# Shaping a minibinder for a YtxH domain-containing protein

The site on this YtxH domain-containing protein from Katanobacteria posed a problem of mixed chemistry. Its helices set aliphatic and aromatic side chains close beside lysines and acids, so a binder had to cover greasy surface while accommodating the charges along its edges.

Target sequence: MNNNNNANKSLLSALFGAAIGAAAVYLSDRKNREKVKTKWEELKDQGSEKIEEIKDKVDKTKNKAEEELDEMKRGIAR

The starting binder had 77 residues: SLSSAERARISREIYNIIKMQFTLVIFREEPGVDDADVREAEALLRQAGEDPDEAARRFERVLRRRSPRLARFYRAL

Predicted starting complex, target first:
Amino acid sequence: MNNNNNANKSLLSALFGAAIGAAAVYLSDRKNREKVKTKWEELKDQGSEKIEEIKDKVDKTKNKAEEELDEMKRGIAR
Amino acid sequence: SLSSAERARISREIYNIIKMQFTLVIFREEPGVDDADVREAEALLRQAGEDPDEAARRFERVLRRRSPRLARFYRAL
Repeated sequence: MNNNNNANKSLLSALFGAAIGAAAVYLSDRKNREKVKTKWEELKDQGSEKIEEIKDKVDKTKNKAEEELDEMKRGIAR
Repeated sequence: SLSSAERARISREIYNIIKMQFTLVIFREEPGVDDADVREAEALLRQAGEDPDEAARRFERVLRRRSPRLARFYRAL
């Protein structure tokens, strides 16, 4: 409890770094960038709600970042 | 370990950071957006870990100044 401030700040930095990294890996693939751009263009043209596929990809990327964090916590604890 | 409430808050903050990154893919190519706009949005993303909710609000304002339609897309995510 007494020394949690520094550990919590270090853990939060690792969490947000993992999230940025996971999204960067996903978005480094041209096919994935084109999917995002295509859904945006469909929204503009049709005015319809096509957002759910992008929300799903954001959520999956979040889940992968959380998995990477759990792996990092195990590695750090060793 | 983290409490359930802390895990939920952090999960939401991670989601918000990732949706900023996804939206930036579009913003870079949006008509009427110049390099300074992109640099401003990128700076907010780089600093987001310090206060993710504030970063998300400011990011939306940057989007809205140039593309109200894209800002609505971002908010709906």

All structures and binding effects here were computed, and only experiments could confirm them. Each mutant was made from the current lead, the best design up to that point, and compared with it. Mutated residues always belong to the binder.

## 1. Ser11Asn + Ile17Leu + Glu29Gln + Leu77Glu

Ser11 hydrogen-bonded to the target's Lys62 and Glu66, Ile17 touched its Phe16, Glu29 paired with its Lys37, and Leu77 lay against its Ile51, Ile54 and Lys55. With these mutations included, the binder was predicted to underperform the starting design. No reliable complex emerged. Losing a salt bridge or placing an acid against isoleucines could each have been costly.

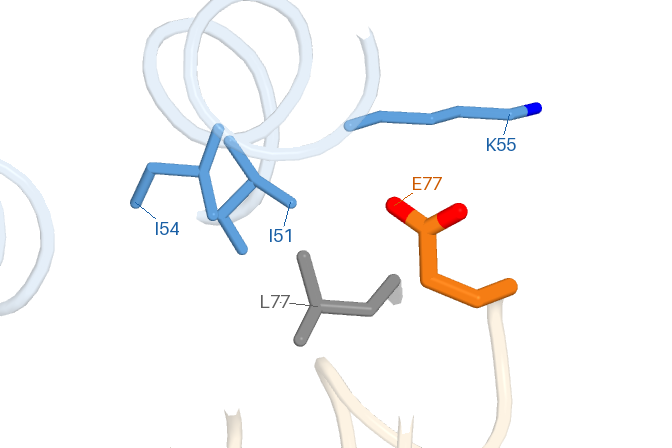
Leu77Glu beside target Ile51, Ile54 and Lys55, with the old side chain gray, the new one orange and target residues blue. The close-ups each come from a single predicted structure, whose polar contacts are dashed; the description keeps to bonds found in a majority of the models.

## 2. Ile18Val

Ile18 sat among the target's Ala19, Ala23, Val58, Thr61 and Lys62. The change left modelled binding about the same and was not kept. Valine still reached Val58 and Thr61, suggesting that the other contacts mattered little.

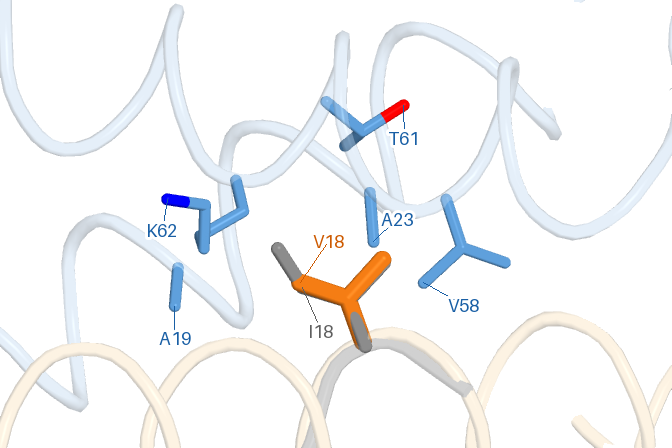
Ile18Val with target Ala19, Ala23, Val58, Thr61 and Lys62.

## 3. Tyr15Ile

Tyr15 lay across the target's Val58, Asp59 and Lys62. Isoleucine likely made the binder looser, by prediction, and its placement became uncertain. A short, branched hydrocarbon may have suited this partly charged surface less than a long side chain with a polar tip.

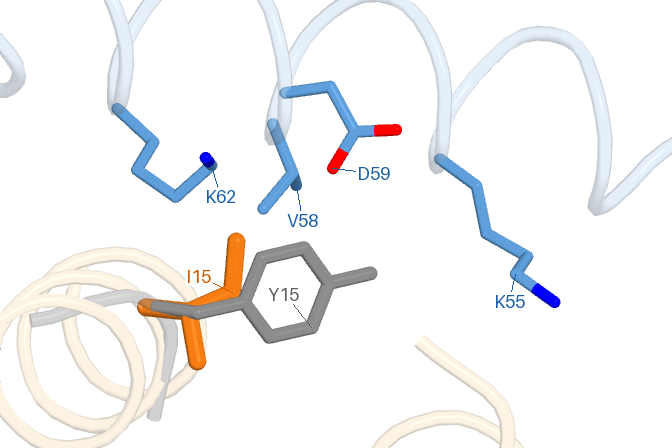
Tyr15Ile with target Val58, Asp59 and Lys62.

## 4. Ser11Ala + Ile26Phe

Ser11 bonded to the target's Lys62 and Glu66, while Ile26 touched its Val36 and Trp40. This mutant was expected to trail the current lead and could not be positioned convincingly. Either the missing hydroxyl or crowding by the new ring might have been responsible.

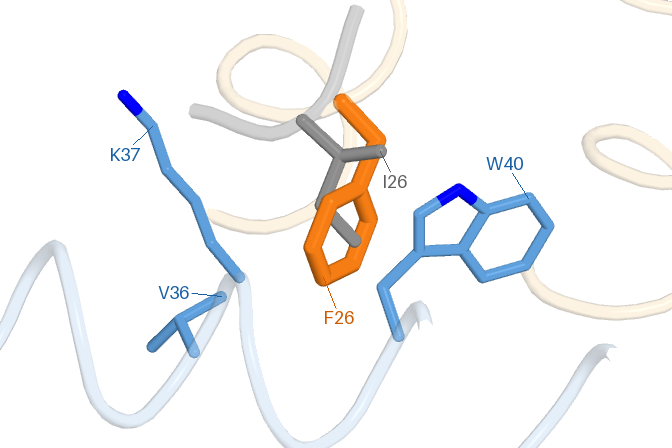
Ile26Phe with target Val36, Lys37 and Trp40.

## 5. Gly49Arg

Gly49 only grazed the target's Phe16. Arginine boosted predicted binding, and this mutant became the current lead. The new side chain hydrogen-bonded to the target's Ser13, backbone included, and lay along its Gly17 and Ile20, which binder Ile17 now also touched. Its length probably let it engage surface beyond glycine's reach.

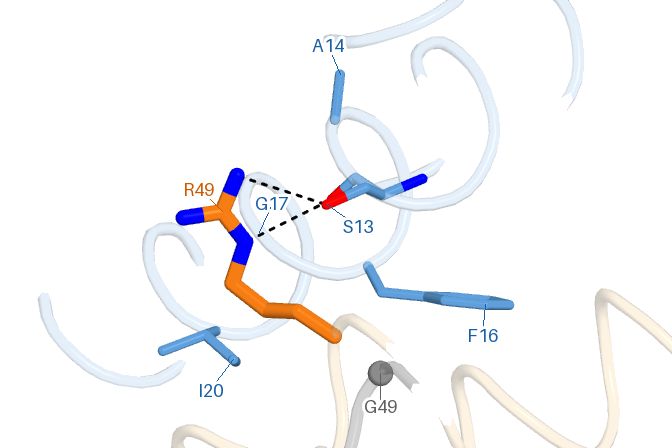
Gly49Arg with target Ser13, Phe16, Gly17 and Ile20.

## 6. Ile18Val + Arg49Lys + Pro52Ala + Leu70His

Ile18 met the target around Val58 and Thr61, Arg49 bonded to its Ser13, Pro52 touched its Phe16, and Leu70 its Trp40. Together the mutations gave a looser predicted binder with no dependable binding geometry. Since Ile18Val had been tolerated alone, suspicion fell on the others, which removed a guanidinium and altered the packing against aromatic rings.

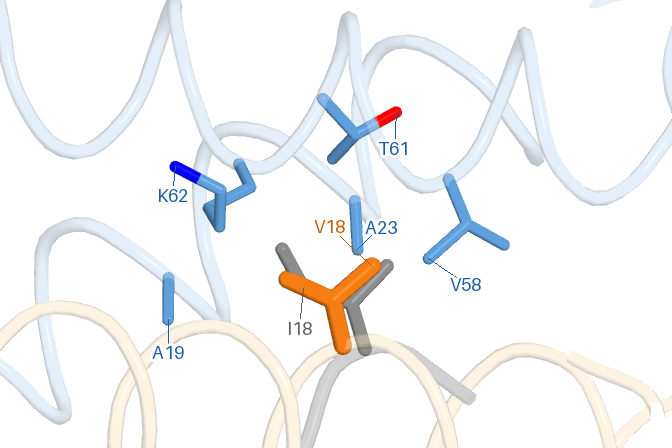
Ile18Val with target Ala23, Val58, Thr61 and Lys62.

## 7. Ile14Leu + Tyr15Ala + Ile26Thr + Leu77Phe

Ile14 contacted the target's Leu15, Phe16, Ala19 and Lys62, and Tyr15 its Val58, Asp59 and Lys62. Ile26 rested on target Val36 and Trp40, and Leu77 on target Ile54 and Lys55. The mutant fell short of the current lead in the calculations, without settling on the target. So many packing changes at once left the cause unclear.

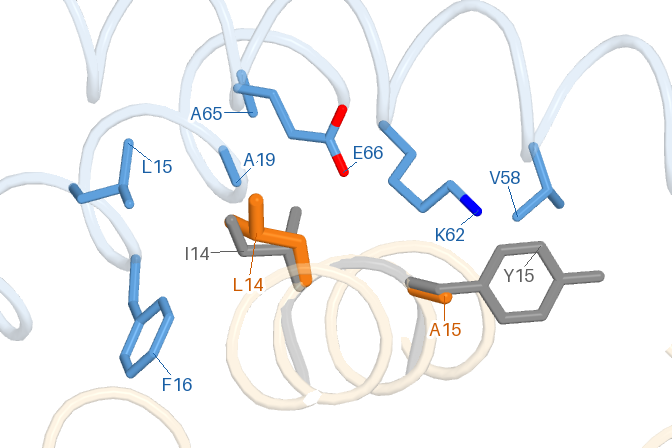
Ile14Leu and Tyr15Ala with target Leu15, Phe16, Ala19, Val58 and Lys62.

## 8. Tyr15Lys + Phe73Asp

Tyr15 covered the target's Val58, Asp59 and Lys62, and Phe73 nestled among its Trp40, Leu43, Ile51 and Ile54. The pair greatly boosted predicted binding and was carried forward.

Binder Lys15 kept the packing on Val58 and Lys62 and formed a salt bridge with Asp59. Asp73 gave up the isoleucines but still touched Leu43 and hydrogen-bonded to Trp40, presumably through the indole NH. Neighbouring contacts shifted too, with binder Thr23 reaching Trp40 and binder Glu13 and Ile14 leaving target Phe16. Specific polar pairing may have outweighed the lost aromatic packing, although neither mutation was tested alone.

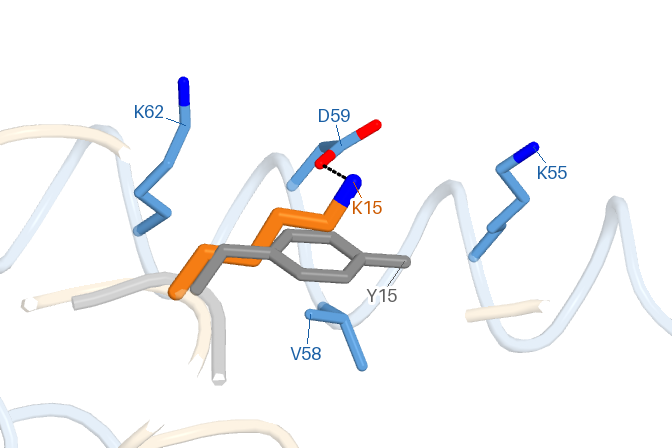
Tyr15Lys with target Val58, Asp59 and Lys62.

## 9. Lys15Leu + Glu50Arg

Lys15 paired with the target's Asp59, whereas Glu50 merely brushed its Leu12. This combination likely made a far looser binder, and no trustworthy complex was modelled. Leucine could not form the salt bridge, echoing the poor showing of isoleucine here, but the charge reversal at position 50 may also have contributed.

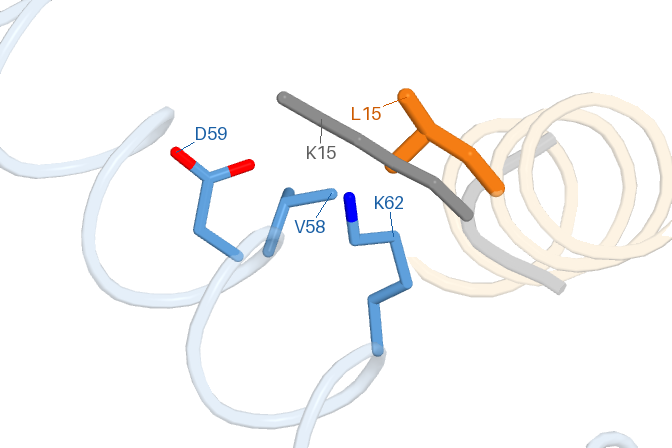
Lys15Leu with target Val58, Asp59 and Lys62.

## 10. Ile26Val

Ile26 now touched the target's Val36, Lys37 and Trp40. With valine in place, the binder was predicted to outbind the current lead, and so replaced it. Val26 touched only Trp40, while binder Val25 picked up target Arg33. The contacts did not readily explain the gain, though a smaller side chain perhaps let the helices seat better.

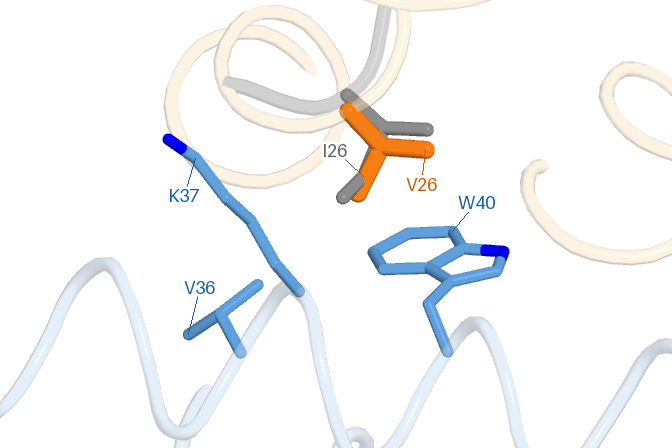
Ile26Val with target Val36, Lys37 and Trp40.

## 11. Ile18Val

In this background Ile18 contacted the target's Ala19, Val58, Thr61 and Lys62. Shortening it hardly altered computed binding, and the current lead stood. Valine lost Lys62 and binder Ile10 left target Leu15, perhaps offset by a hydrogen bond from binder Gln21 to the Ala19 backbone.

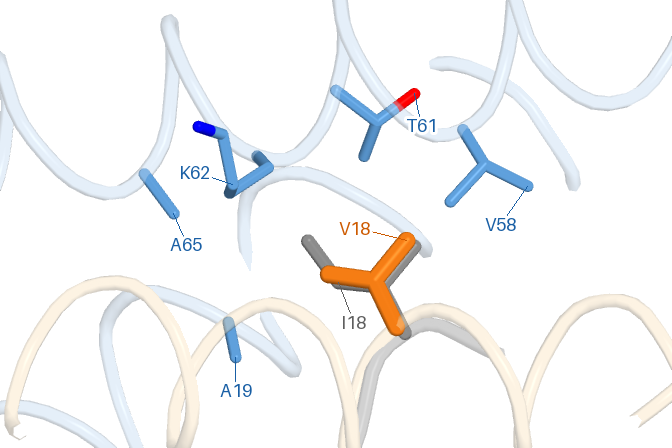
Ile18Val with target Ala19, Val58, Thr61 and Lys62.

## 12. Glu13Ser + Ile18Val

Glu13 leaned on the target's Leu15, and Ile18 had the same neighbours as before. The mutant was predicted to be neither tighter nor looser and was set aside. Serine still touched Leu15 and valine behaved as previously, so the glutamate's charge appeared dispensable.

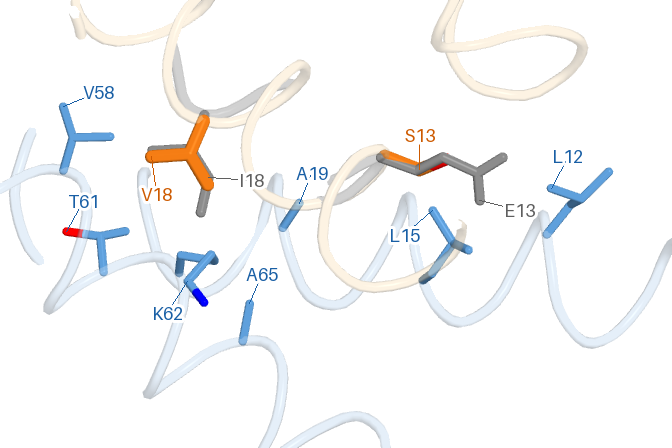
Glu13Ser and Ile18Val with target Leu15, Ala19, Val58 and Thr61.

## 13. Phe22Tyr

Phe22 was surrounded by the target's Tyr26, Leu27, Val36, Lys57, Val58 and Thr61. With tyrosine, modelled binding tracked the current lead closely, so the lead stayed. The ring kept its partners and the hydroxyl bonded to Thr61, while binder Arg49 and Arg69 gained hydrogen bonds elsewhere. These bonds may only have repaid the cost of displacing water.

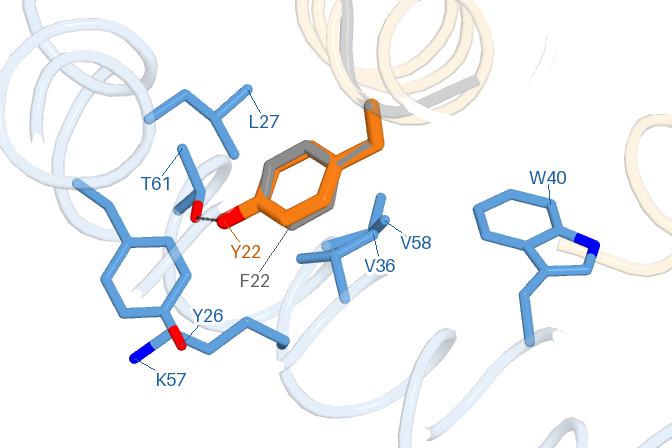
Phe22Tyr with target Tyr26, Leu27, Val36, Lys57, Val58 and Thr61.

## 14. Arg9His + Thr23Ala + Arg46Leu + Arg49Gln

Arg9 skimmed the target's Leu11 and Arg46 its Phe16, while Thr23 rested on its Trp40 and Arg49 on Phe16. These mutations impaired predicted binding and were dropped. His9 had no lasting partner and Ala23 scarcely reached Trp40, whereas Leu46 and Gln49 met Phe16 much as before. Thinner cover of the tryptophan or the loss of positive charge could have been to blame.

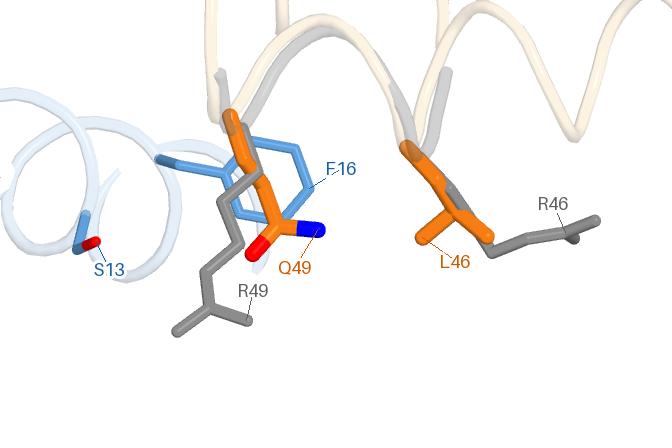
Arg46Leu and Arg49Gln with target Ser13 and Phe16.

## 15. Gln21Arg + Arg69Leu

Gln21 lay on the target's Ile20 and Ala23, and Arg69 along its Lys44. The result was a much looser binder by prediction. Arg21 traded Ile20 for target Leu27, Leu69 made no stable contact, and binder Phe22 and Val25 lost target Lys57 and Arg33, respectively. A bulky cation on this nonpolar patch may have disturbed the adjacent packing.

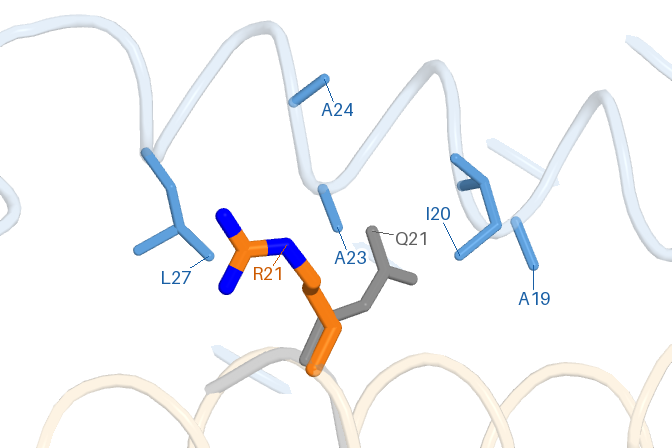
Gln21Arg with target Ile20, Ala23 and Leu27.

## 16. Gln21Arg + Val25Ala

Gln21 again started against the target's Ile20 and Ala23, and Val25 touched its Leu27, Arg33, Val36 and Lys37. This mutant was expected to lag far behind the current lead, and its orientation was unresolved. The recurrence implicated Arg21 without isolating it, since alanine probably also stripped away useful packing.

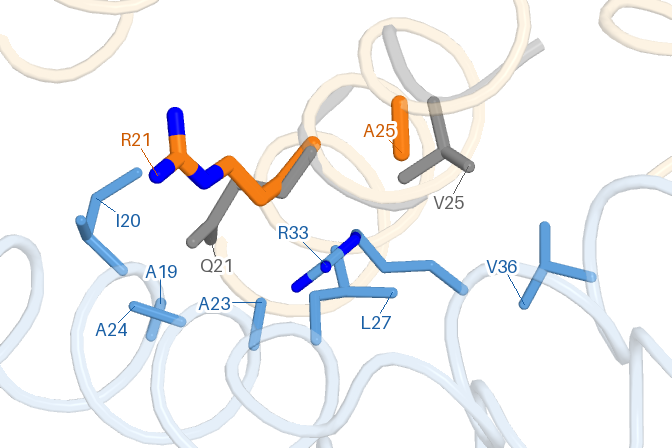
Gln21Arg and Val25Ala with target Ile20, Ala23, Leu27, Arg33 and Val36.

## 17. Leu2Trp + Ile18Val + Phe22Tyr + Tyr74Phe

Leu2 hardly reached the target's Lys73, Ile18 and Phe22 occupied their sites around its Val58 and Thr61, and Tyr74 had no regular partner. The combination boosted predicted binding and became the current lead.

Trp2 spread over the target's Leu11, Leu69 and Lys73, and binder Ile14 gained target Ala65. Val18 kept its smaller footprint, Tyr22 bonded to Thr61, and Phe74 stayed clear of the interface. Because the mutations at 18 and 22 had each been neutral, the broad indole was the likeliest source of the gain, though it was never tested alone.

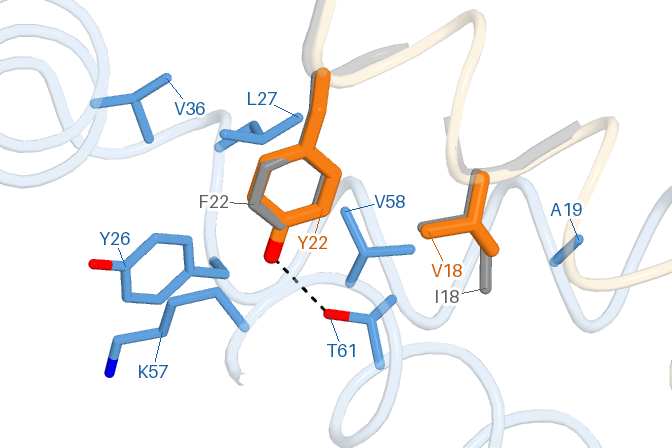
Ile18Val and Phe22Tyr with target Ala19, Tyr26, Leu27, Val58 and Thr61.

## The final design

The best design overall carried Leu2Trp + Tyr15Lys + Ile18Val + Phe22Tyr + Ile26Val + Gly49Arg + Phe73Asp + Tyr74Phe. It was predicted to bind far better than the starting design, through a confidently modelled interface.

Final sequence: SWSSAERARISREIKNIVKMQYTLVVFREEPGVDDADVREAEALLRQAREDPDEAARRFERVLRRRSPRLARDFRAL

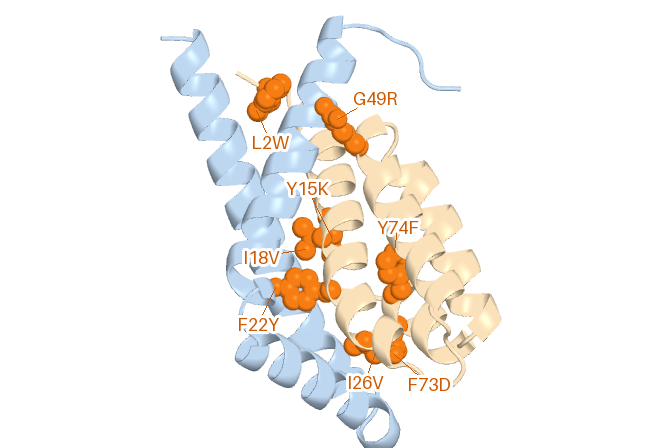
The final complex, with the target pale blue, the binder pale orange and side chains that differ from the start as orange spheres.

## What the target wanted

The predictions favored a largely nonpolar face on the binder's first helix: isoleucines at 10, 14 and 17, isoleucine or valine at 18, phenylalanine or tyrosine at 22, and valines at 25 and 26. Leu77, and probably Trp2, extended this packing at the chain ends.

Around that face, the preferred designs placed polar groups at specific partners. Lys15 paired with target Asp59, Glu29 with target Lys37, Ser11 with target Lys62 and Glu66, Arg49 with target Ser13, and Asp73 with target Trp40. Of these, only Arg49 was shown to help on its own.

The clearest thing to avoid was a purely aliphatic residue at 15. Arginine at 21, alanine at 25, phenylalanine or threonine at 26, and replacements for Ser11 or Arg49 also fared poorly in the predictions, but always alongside other mutations.